An arginine on a strand of the target, a TIGR04076 family protein, meets both the heavy and the light chain of the antibody Fv examined here. Around it lie neighbouring strands, a phenylalanine and one face of a helix.

Target sequence: MKNDECTIYIMKGEKCINKFKKDMSGWSLTIATGRVFPCTCEQMVSHLLPALAFGSRKDITVKVVPDEENSVST

Starting Fv: VH: EVQLVQSGAEVKKPGSSVKVSCKASGGSLRGYAISWVRQAPGQGLEWMGAVNPITGMTNYAQKFQGRVTITADESTSTAYMELSSLRSEDTAVYYCAREDLYIPEPTYWGQGTLVTVSS VL: NFMLTQPHSVSESPGKTVTISCTRSSGSIRSNAIQWYQQRPGSAPTTVIYEDDKRPSGVPDRFSGSIDSSSNSASLTISGLKTEDEADYYCQSYDSSARATIFGGGTKLTVL

The two are predicted to dock like this:
């Protein structure tokens, strides 16, 4: 694939709490309210560590979707 | 239960800068994005930008690019908005607002800071 | 950026019901969540509706929010109007592609 585009969904149960989207300009983070920030890989890790502290690991899942299949509702 | 307390009103001359603070009472800035919104007298709400205190990333409205700097200091639980090259049309009430980074919760607003720019 | 259009003003009598519209100019109203803020004269805004239809703790259940995909709009409905409901009301959403917060122009509610 020439484009390395994908979307990573961080789920708590059935609720998407954060979304990371990679495109040709780099990564971006969508937070719980829907606000978007550009980010680096290092910043993705820094953002995610506090999320892992919110509760039981059995509630948190990661879903990786290539962008052409990209519709995951929150 | 959550309060955002902003610094007091300021009177500024054109061409100067203003720095407004926003302190999270009874908690920290970790886990929240801080957004800044202004309101000119008799006008609507205008978004200026936001910061993610965990990462330090900012996102500025195009209108304010180059004039606004938004920062956060986690050690004091305080966010700042600095607007430079002030003009009379920058006279407004400046609000901070916090948004949960991880849980979809309501936005909470500070009390507002009046900045008056006059010669 | 898309725009959110609200009526400039609405009025209604105490005890009645009012609906304030918020129409999105391009793209779907369902693409991003809609918030509603109440701003009483001289005060900071406060959230009365978030995520389209949810009420924060302390907001009376006579405030409700809804989405209408066919008109591409959101609505704030206030039933059992009280004089303390007299305020400016703003809708708000996010434009993900522009990475921007979008506010409606505001609606002044008068309770006669």
């Amino acid at each position: 694939m020439k484009n390395d585009e994908c979307t990573i969904y961080i789920m708590k149960g059935e609720k998407c709490i954060n979304k990371f989207k990679k495109d040709m300009s780099g990564w971006s983070l969508t937070i719980a309210t829907g606000r978007v920030f550009p980010c680096t890989c290092e910043q993705m890790v820094s953002h995610l560590l506090p999320a892992l502290a919110f509760g039981s690991r059995k509630d948190i899942t990661v879903k990786v979707v290539p962008d052409e299949e990209n519709s995951v509702s929150t | 239960e959550v309060q955002l307390v902003q610094s007091g009103a300021e009177v500024k001359k054109p061409g100067s800068s203003v720095k407004v603070s926003c302190k999270a009472s009874g908690g920290s800035l970790r886990g929240y994005a801080i957004s800044w919104v202004r309101q000119a007298p008799g006008q609507g709400l205008e978004w200026m930008g936001a910061v993610n205190p965990i990462t330090g990333m900012t996102n500025y409205a195009q209108k304010f690019q180059g004039r606004v700097t938004i920062t956060a200091d986690e050690s004091t639980s305080t966010a700042y908005m600095e607007l430079s090259s002030l003009r009379s049309e920058d006279t407004a009430v400046y609000y901070c607002a916090r948004e949960d980074l991880y849980i979809p919760e309501p936005t909470y607003w500070g009390q507002g800071t009046l900045v008056t720019v006059s010669s | 950026n898309f725009m959110l259009t609200q009526p400039h003003s609405v009025s209604e009598s105490p005890g009645k019901t009012v609906t304030i519209s918020c129409t999105r100019s391009s793209g779907s109203i369902r693409s991003n969540a809609i918030q509603w803020y109440q701003q009483r004269p001289g005060s900071a805004p406060t959230t009365v509706i978030y995520e389209d239809d949810k009420r924060p703790s302390g907001v009376p259940d006579r405030f409700s929010g809804s989405i209408d995909s066919s008109s591409n709009s959101a609505s704030l409905t206030i039933s059992g109007l009280k004089t303390e409901d007299e305020a400016d009301y703003y809708c708000q959403s996010y434009d993900s592609s522009a990475r921007a917060t979008i506010f409606g122009g505001g609606t002044k509610l008068t309770v006669l």

Nothing here is measured: every structure is predicted, and every effect is judged by computation. Binder residues carry H: or L: for the heavy or light chain, target residues have no prefix, and numbering is sequential along each chain. Each step is made on the current lead and compared with it.

Step 1 makes the swaps H:R30S and H:G31N in CDR-H1. H:R30 only grazes P50, and H:G31 has no stable contact. In this variant, the predicted interaction with the target is strengthened, and it becomes the current lead. Neither new residue holds a lasting contact, so the contacts leave the gain unexplained.

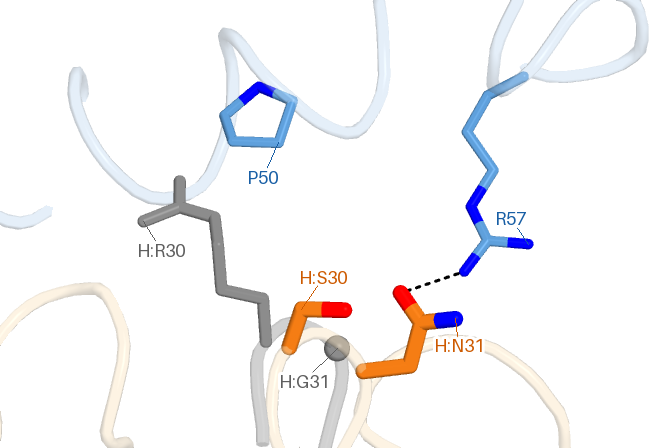
H:R30S and H:G31N near P50 and R57, with old side chains gray, new ones orange and target residues blue. The close-ups each come from a single predicted structure, whose polar contacts are dashed; the text goes by what most predictions agree on, which may be fewer bonds.

Step 2 pairs H:E99Q in CDR-H3 with L:R99D in CDR-L3. H:E99 hydrogen-bonds to T33 and forms a salt bridge with R35, while L:R99 pairs with D23, hydrogen-bonds to S28 and lies against V36 and P38. The computed outcome for engagement is a large loss. The complex cannot be placed reliably, plausibly because both salt bridges lose the charge they need.

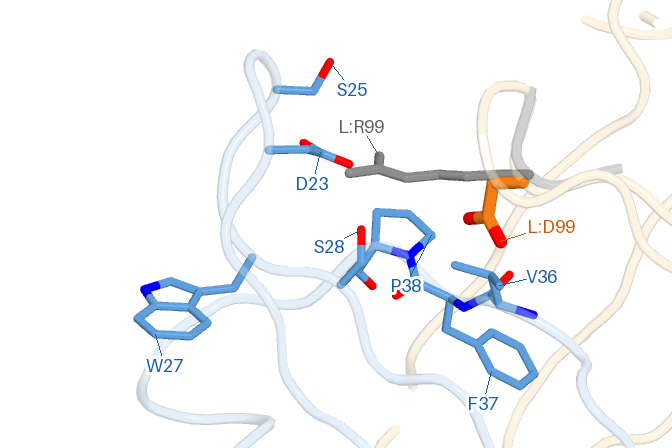
L:R99D laid onto the earlier pose, near D23, S28, V36 and P38.

Step 3 tries H:M57Q and H:T58I in CDR-H2. H:M57 nestles among L29, F37, C39 and Q43, and H:T58 skims F37 and P38. As I read it, the pair is a loss for predicted binding. H:Q57 hydrogen-bonds to the P38 backbone but leaves L29 and C39, H:I58 holds no contact, and H:N59 slips off F37 and P38. A polar amide may suit this largely nonpolar patch less than methionine does.

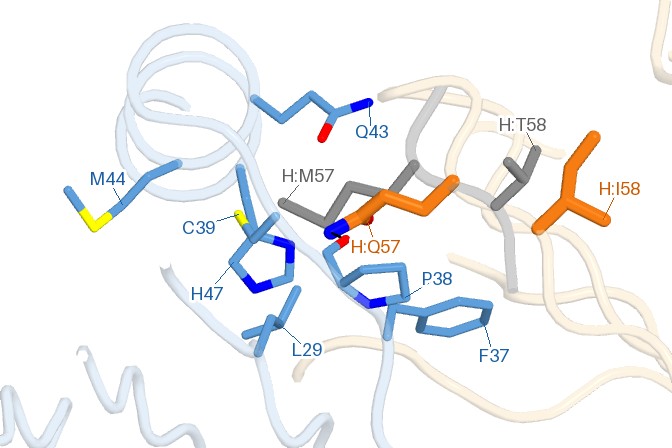
H:M57Q and H:T58I with L29, F37, P38, C39 and Q43.

Step 4 combines H:A33L in CDR-H1 with H:A50T in CDR-H2. Both alanines touch F37, and H:A50 also meets R35. Under this variant, interaction is expected to be strongly disfavoured. No trustworthy pose emerges. Where methyl groups already reach the target, one or both larger side chains probably crowd it.

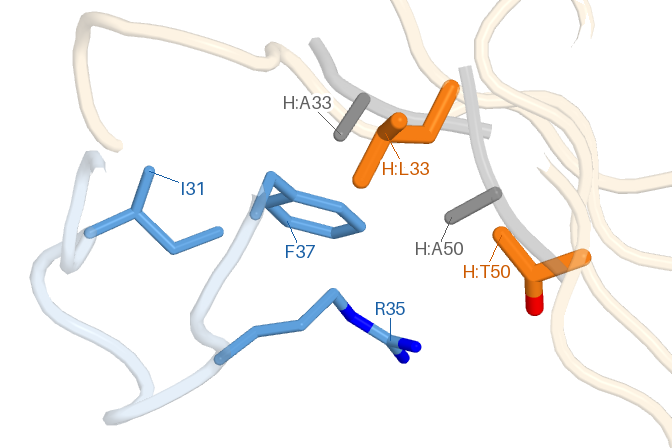
H:A33L and H:A50T beside I31, R35 and F37.

Step 5 joins H:Y102F in CDR-H3 to L:R99D. The tyrosine rests on H47 and A51 and hydrogen-bonds to the H47 backbone, while the arginine spans D23, S28, V36 and P38. The modelled interaction is greatly weakened. The pose is uncertain, and the cost of removing the hydroxyl cannot be separated from that of reversing the charge.

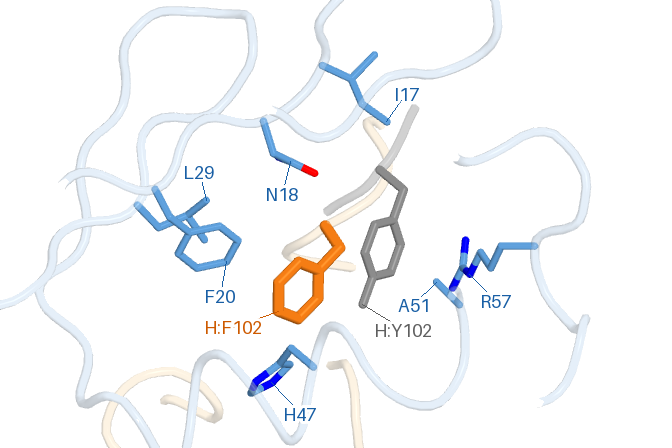
H:Y102F among I17, N18, H47 and A51.

Step 6 makes H:Y102S, at the same contact with H47 and A51, and L:T101E, where the CDR-L3 threonine hydrogen-bonds to R35. The predicted outcome for engagement is a large loss. With no dependable structure, I can only infer that serine gives up the ring's packing, or that glutamate fits poorly at an arginine already paired with H:E99.

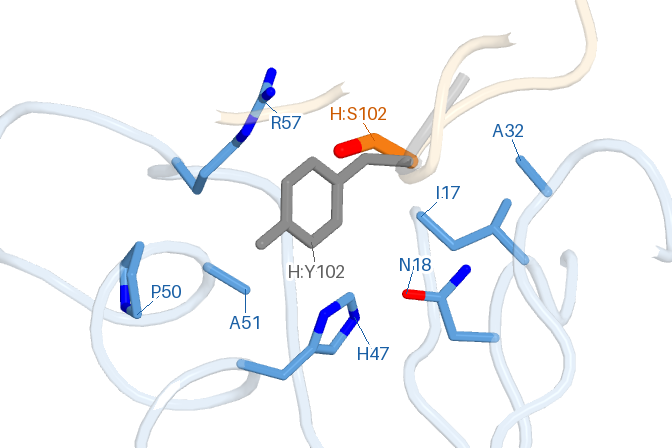
H:Y102S laid onto the earlier pose, near I17, N18, H47 and A51.

Step 7 is a single swap, H:N52I, at a CDR-H2 residue that leans on F37. To my eye, this is a large gain for predicted binding, and it joins the current lead. Isoleucine still touches F37, and H:M57 now reaches H47. H:Y102 shifts toward I17 and N18, giving up A51 and its hydrogen bond, while H:L101 leaves H47. A hydrocarbon side chain likely matches the phenyl ring better than an amide, though the rearrangement may contribute.

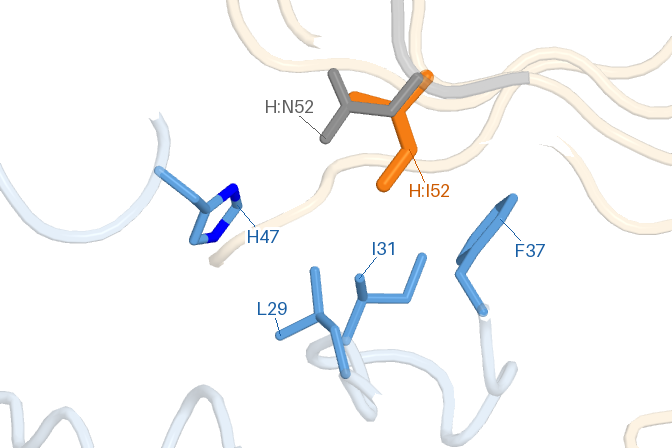
H:N52I with L29, I31, F37 and H47.

Step 8 takes L:R99D alone. In the current lead, the arginine hydrogen-bonds to S28 and covers V36 and P38. Under this variant, interaction is predicted to be disfavoured. Aspartate keeps only V36, presumably being too short for the rest. The larger losses in steps 2 and 5 suggest their heavy-chain swaps also hurt, but those start from a different lead.

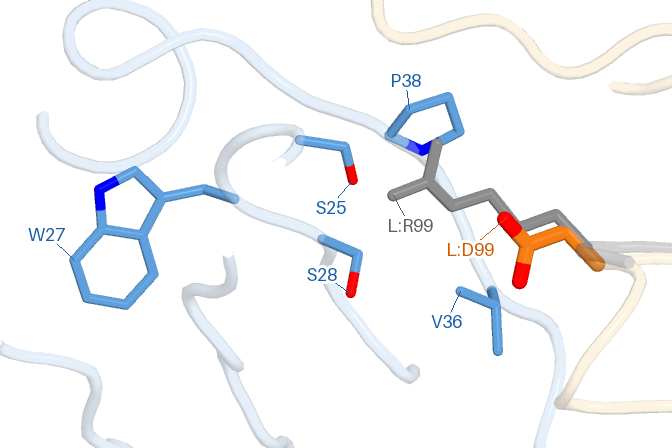
L:R99D near S28, V36 and P38.

Step 9 tries H:D100E in CDR-H3 and L:S96N in CDR-L3. The aspartate brushes I31, A32 and T33, and the serine brushes V36. In this variant, the computed interaction is weakened. Contacts stay marginal, with L:N96 just reaching G34 as well, and they offer no clear reason.

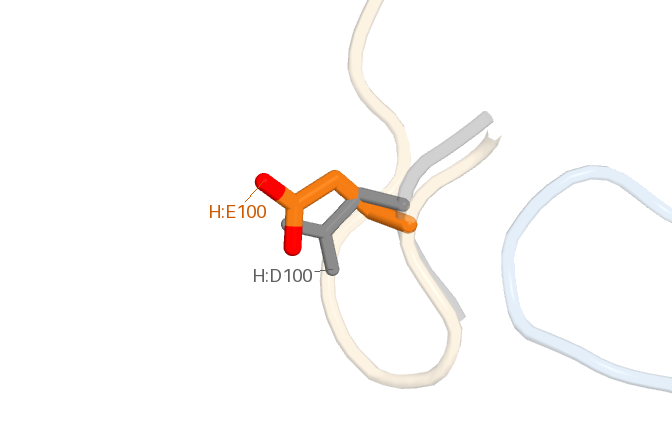
H:D100E, with no target residue close enough to draw.

Step 10 combines H:A50L with H:I103F in CDR-H3. H:A50 sits against F37, and H:I103 scarcely reaches A32. The modelled outcome for engagement is a loss. H:F103 picks up K12, I17, R57 and I60, and H:L50 touches R35 and F37, but H:A33 loses F37, H:M57 loses H47, and H:N59 loses its hydrogen bond to the V36 backbone. Added bulk seems to buy new contacts by unseating central ones.

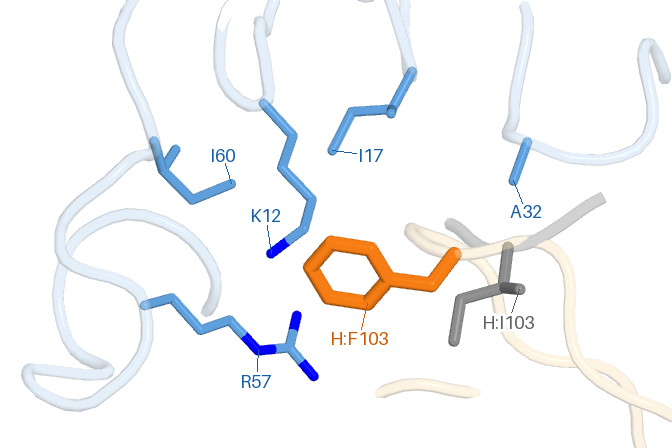
H:I103F with K12, I17, A32, R57 and I60.

Step 11 makes H:L101I in CDR-H3 and L:Y94F in CDR-L3. The leucine touches I31 while its backbone hydrogen-bonds to N18 and A32, and the tyrosine lies across T33, G34 and R35. The way I see it, the pair is a gain for predicted binding, and both swaps enter the current lead. The new residues keep the same contacts. A subtly better fit is possible, but neither swap can be credited alone.

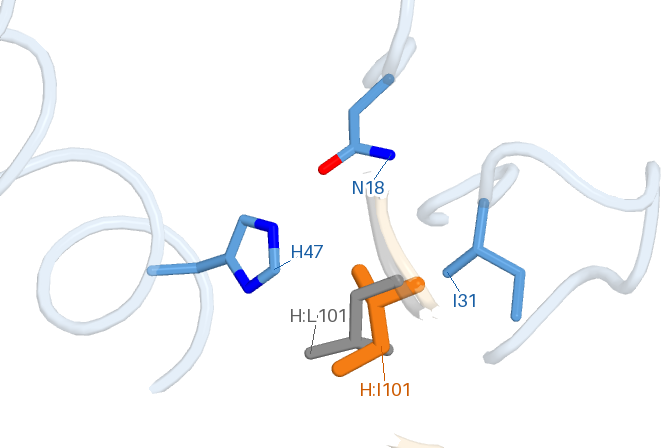
H:L101I beside N18, I31 and H47.

Step 12 pairs H:M57I with L:F94D. The methionine contacts L29, F37, C39, Q43 and H47, and the phenylalanine covers T33 through R35. Under this variant, interaction is expected to be heavily disfavoured. H:I57 misses L29 and H47. L:D94 gains a salt bridge with R35 and a hydrogen bond to its backbone but leaves T33, and H:A33, H:A50 and H:T55 also shed contacts. Shorter side chains probably leave the surface less well covered.

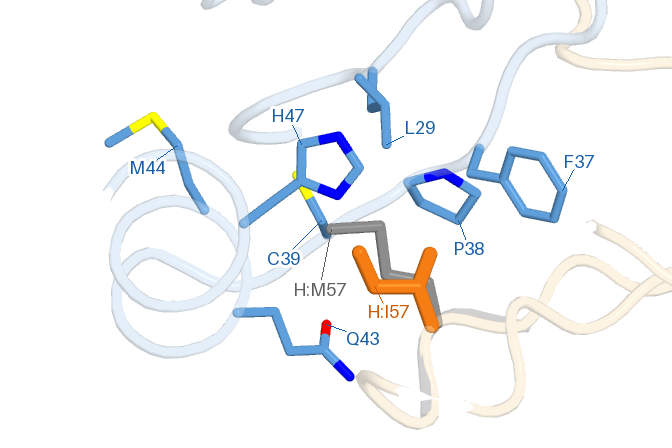
H:M57I among L29, F37, C39, Q43 and H47.

Step 13 tries H:I52V, at the F37 contact, and L:R99H, where arginine engages S28, V36 and P38. The predicted interaction is weakened. Valine still meets F37, whereas histidine retains only V36. The resemblance to step 8 points toward the lost arginine, though the smaller valine may share the cost.

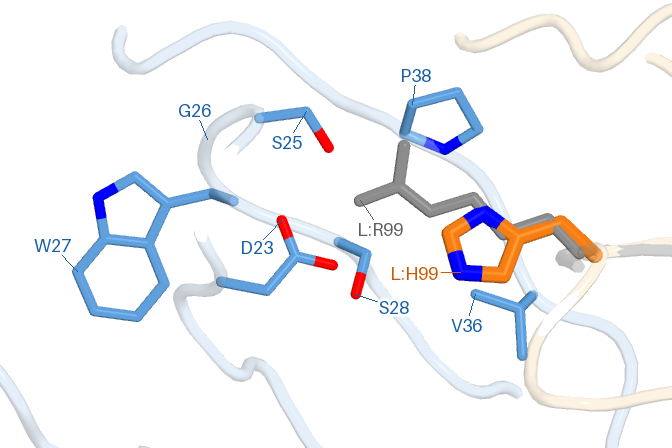
L:R99H near D23, S28, V36 and P38.

Step 14 combines H:T55S in CDR-H2 with the reversion H:I101L. H:T55 touches H47 and hydrogen-bonds to Q43 through its backbone, and H:I101 engages N18, I31 and A32. The computed outcome for engagement is a loss. H:S55 touches S46 and H47 without the Q43 bond, and H:L101 adds H47 as H:Y102 loses it. Beta-branching may help at either position, but the two are not separated.

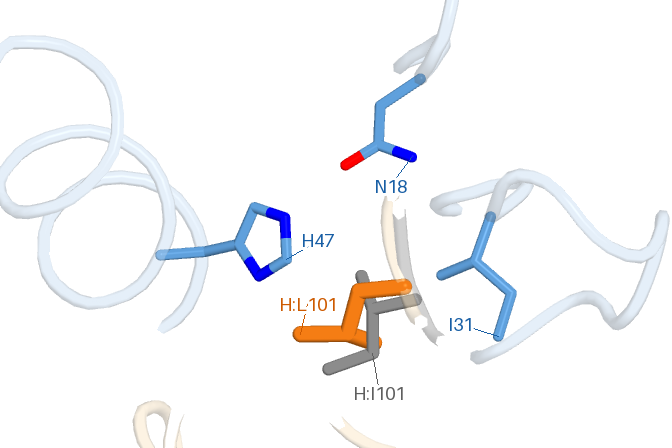
H:I101L beside N18, I31 and H47.

Step 15 isolates L:F94D, replacing the ring that lies over T33, G34 and R35. I count this as a loss for predicted binding. Aspartate again forms a salt bridge with R35 and bonds to its backbone, but the ring's packing vanishes and H:A50 leaves R35. An extra charge pair apparently cannot repay that coverage. The steeper fall in step 12, from the same lead, implies that H:M57I adds its own cost there.

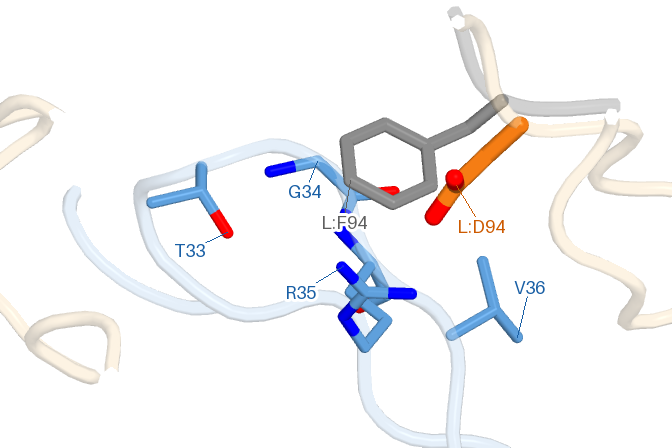
L:F94D with T33, G34, R35 and V36.

Step 16 makes H:E99M and L:R99Y. The glutamate touches I31, hydrogen-bonds to T33 and pairs with R35, while the arginine bonds to S28 and covers V36 and P38. Under this variant, interaction is predicted to be strongly disfavoured. Both replacements preserve the packing but lose the polar bonds, and the hydrogen bonds from H:T55 to Q43 and H:N59 to V36 go too. Filling the space seems insufficient at one or both positions.

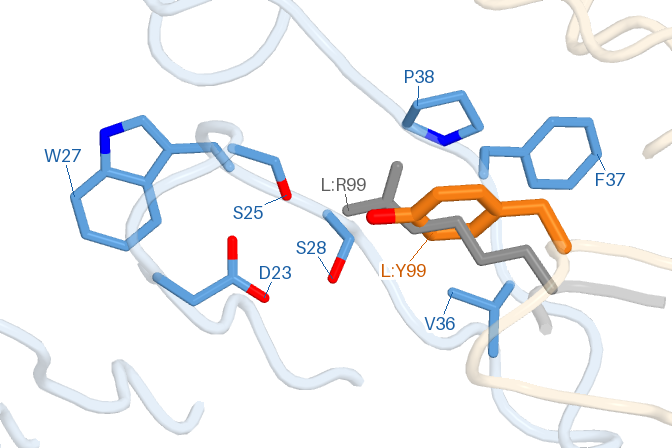
L:R99Y near D23, S28, V36 and P38.

The best of the series is the step 11 variant, which carries H:R30S, H:G31N, H:N52I, H:L101I and L:Y94F. It ranks far above the start, with a confidently predicted interface.

Final Fv: VH: EVQLVQSGAEVKKPGSSVKVSCKASGGSLSNYAISWVRQAPGQGLEWMGAVIPITGMTNYAQKFQGRVTITADESTSTAYMELSSLRSEDTAVYYCAREDIYIPEPTYWGQGTLVTVSS VL: NFMLTQPHSVSESPGKTVTISCTRSSGSIRSNAIQWYQQRPGSAPTTVIYEDDKRPSGVPDRFSGSIDSSSNSASLTISGLKTEDEADYYCQSFDSSARATIFGGGTKLTVL

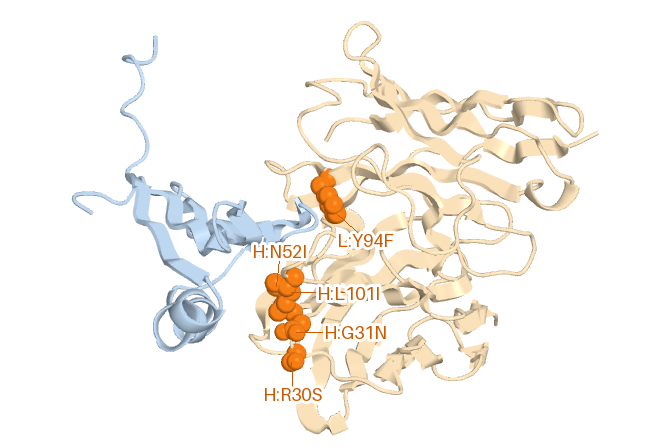
The whole final complex, target pale blue and binder pale orange, with side chains that differ from the start as orange spheres.

For this target, the predictions favour a nonpolar surround for F37. Isoleucine at H:52 is the clearest single gain, alongside a long, flexible methionine at H:57 and small alanines at H:33 and H:50. At R35 they favour a salt bridge from H:E99, neutral hydrogen bonds from H:S35 and L:T101, and an aromatic ring at L:94. Arginine at L:99 supplies the reach to S28, V36 and P38. The preferred design also has H:T55 at Q43, H:I101 bonded through its backbone to N18 and A32, and H:Y102 against I17, N18 and H47, though these choices rest on paired swaps.

The predictions discourage extra bulk at the two alanines, a shorter or more polar residue at H:57, loss of the charge at H:99 or L:99, and trading the L:94 ring for an acid. New contacts tend not to help the modelled binding when they displace the existing fit around R35 and F37.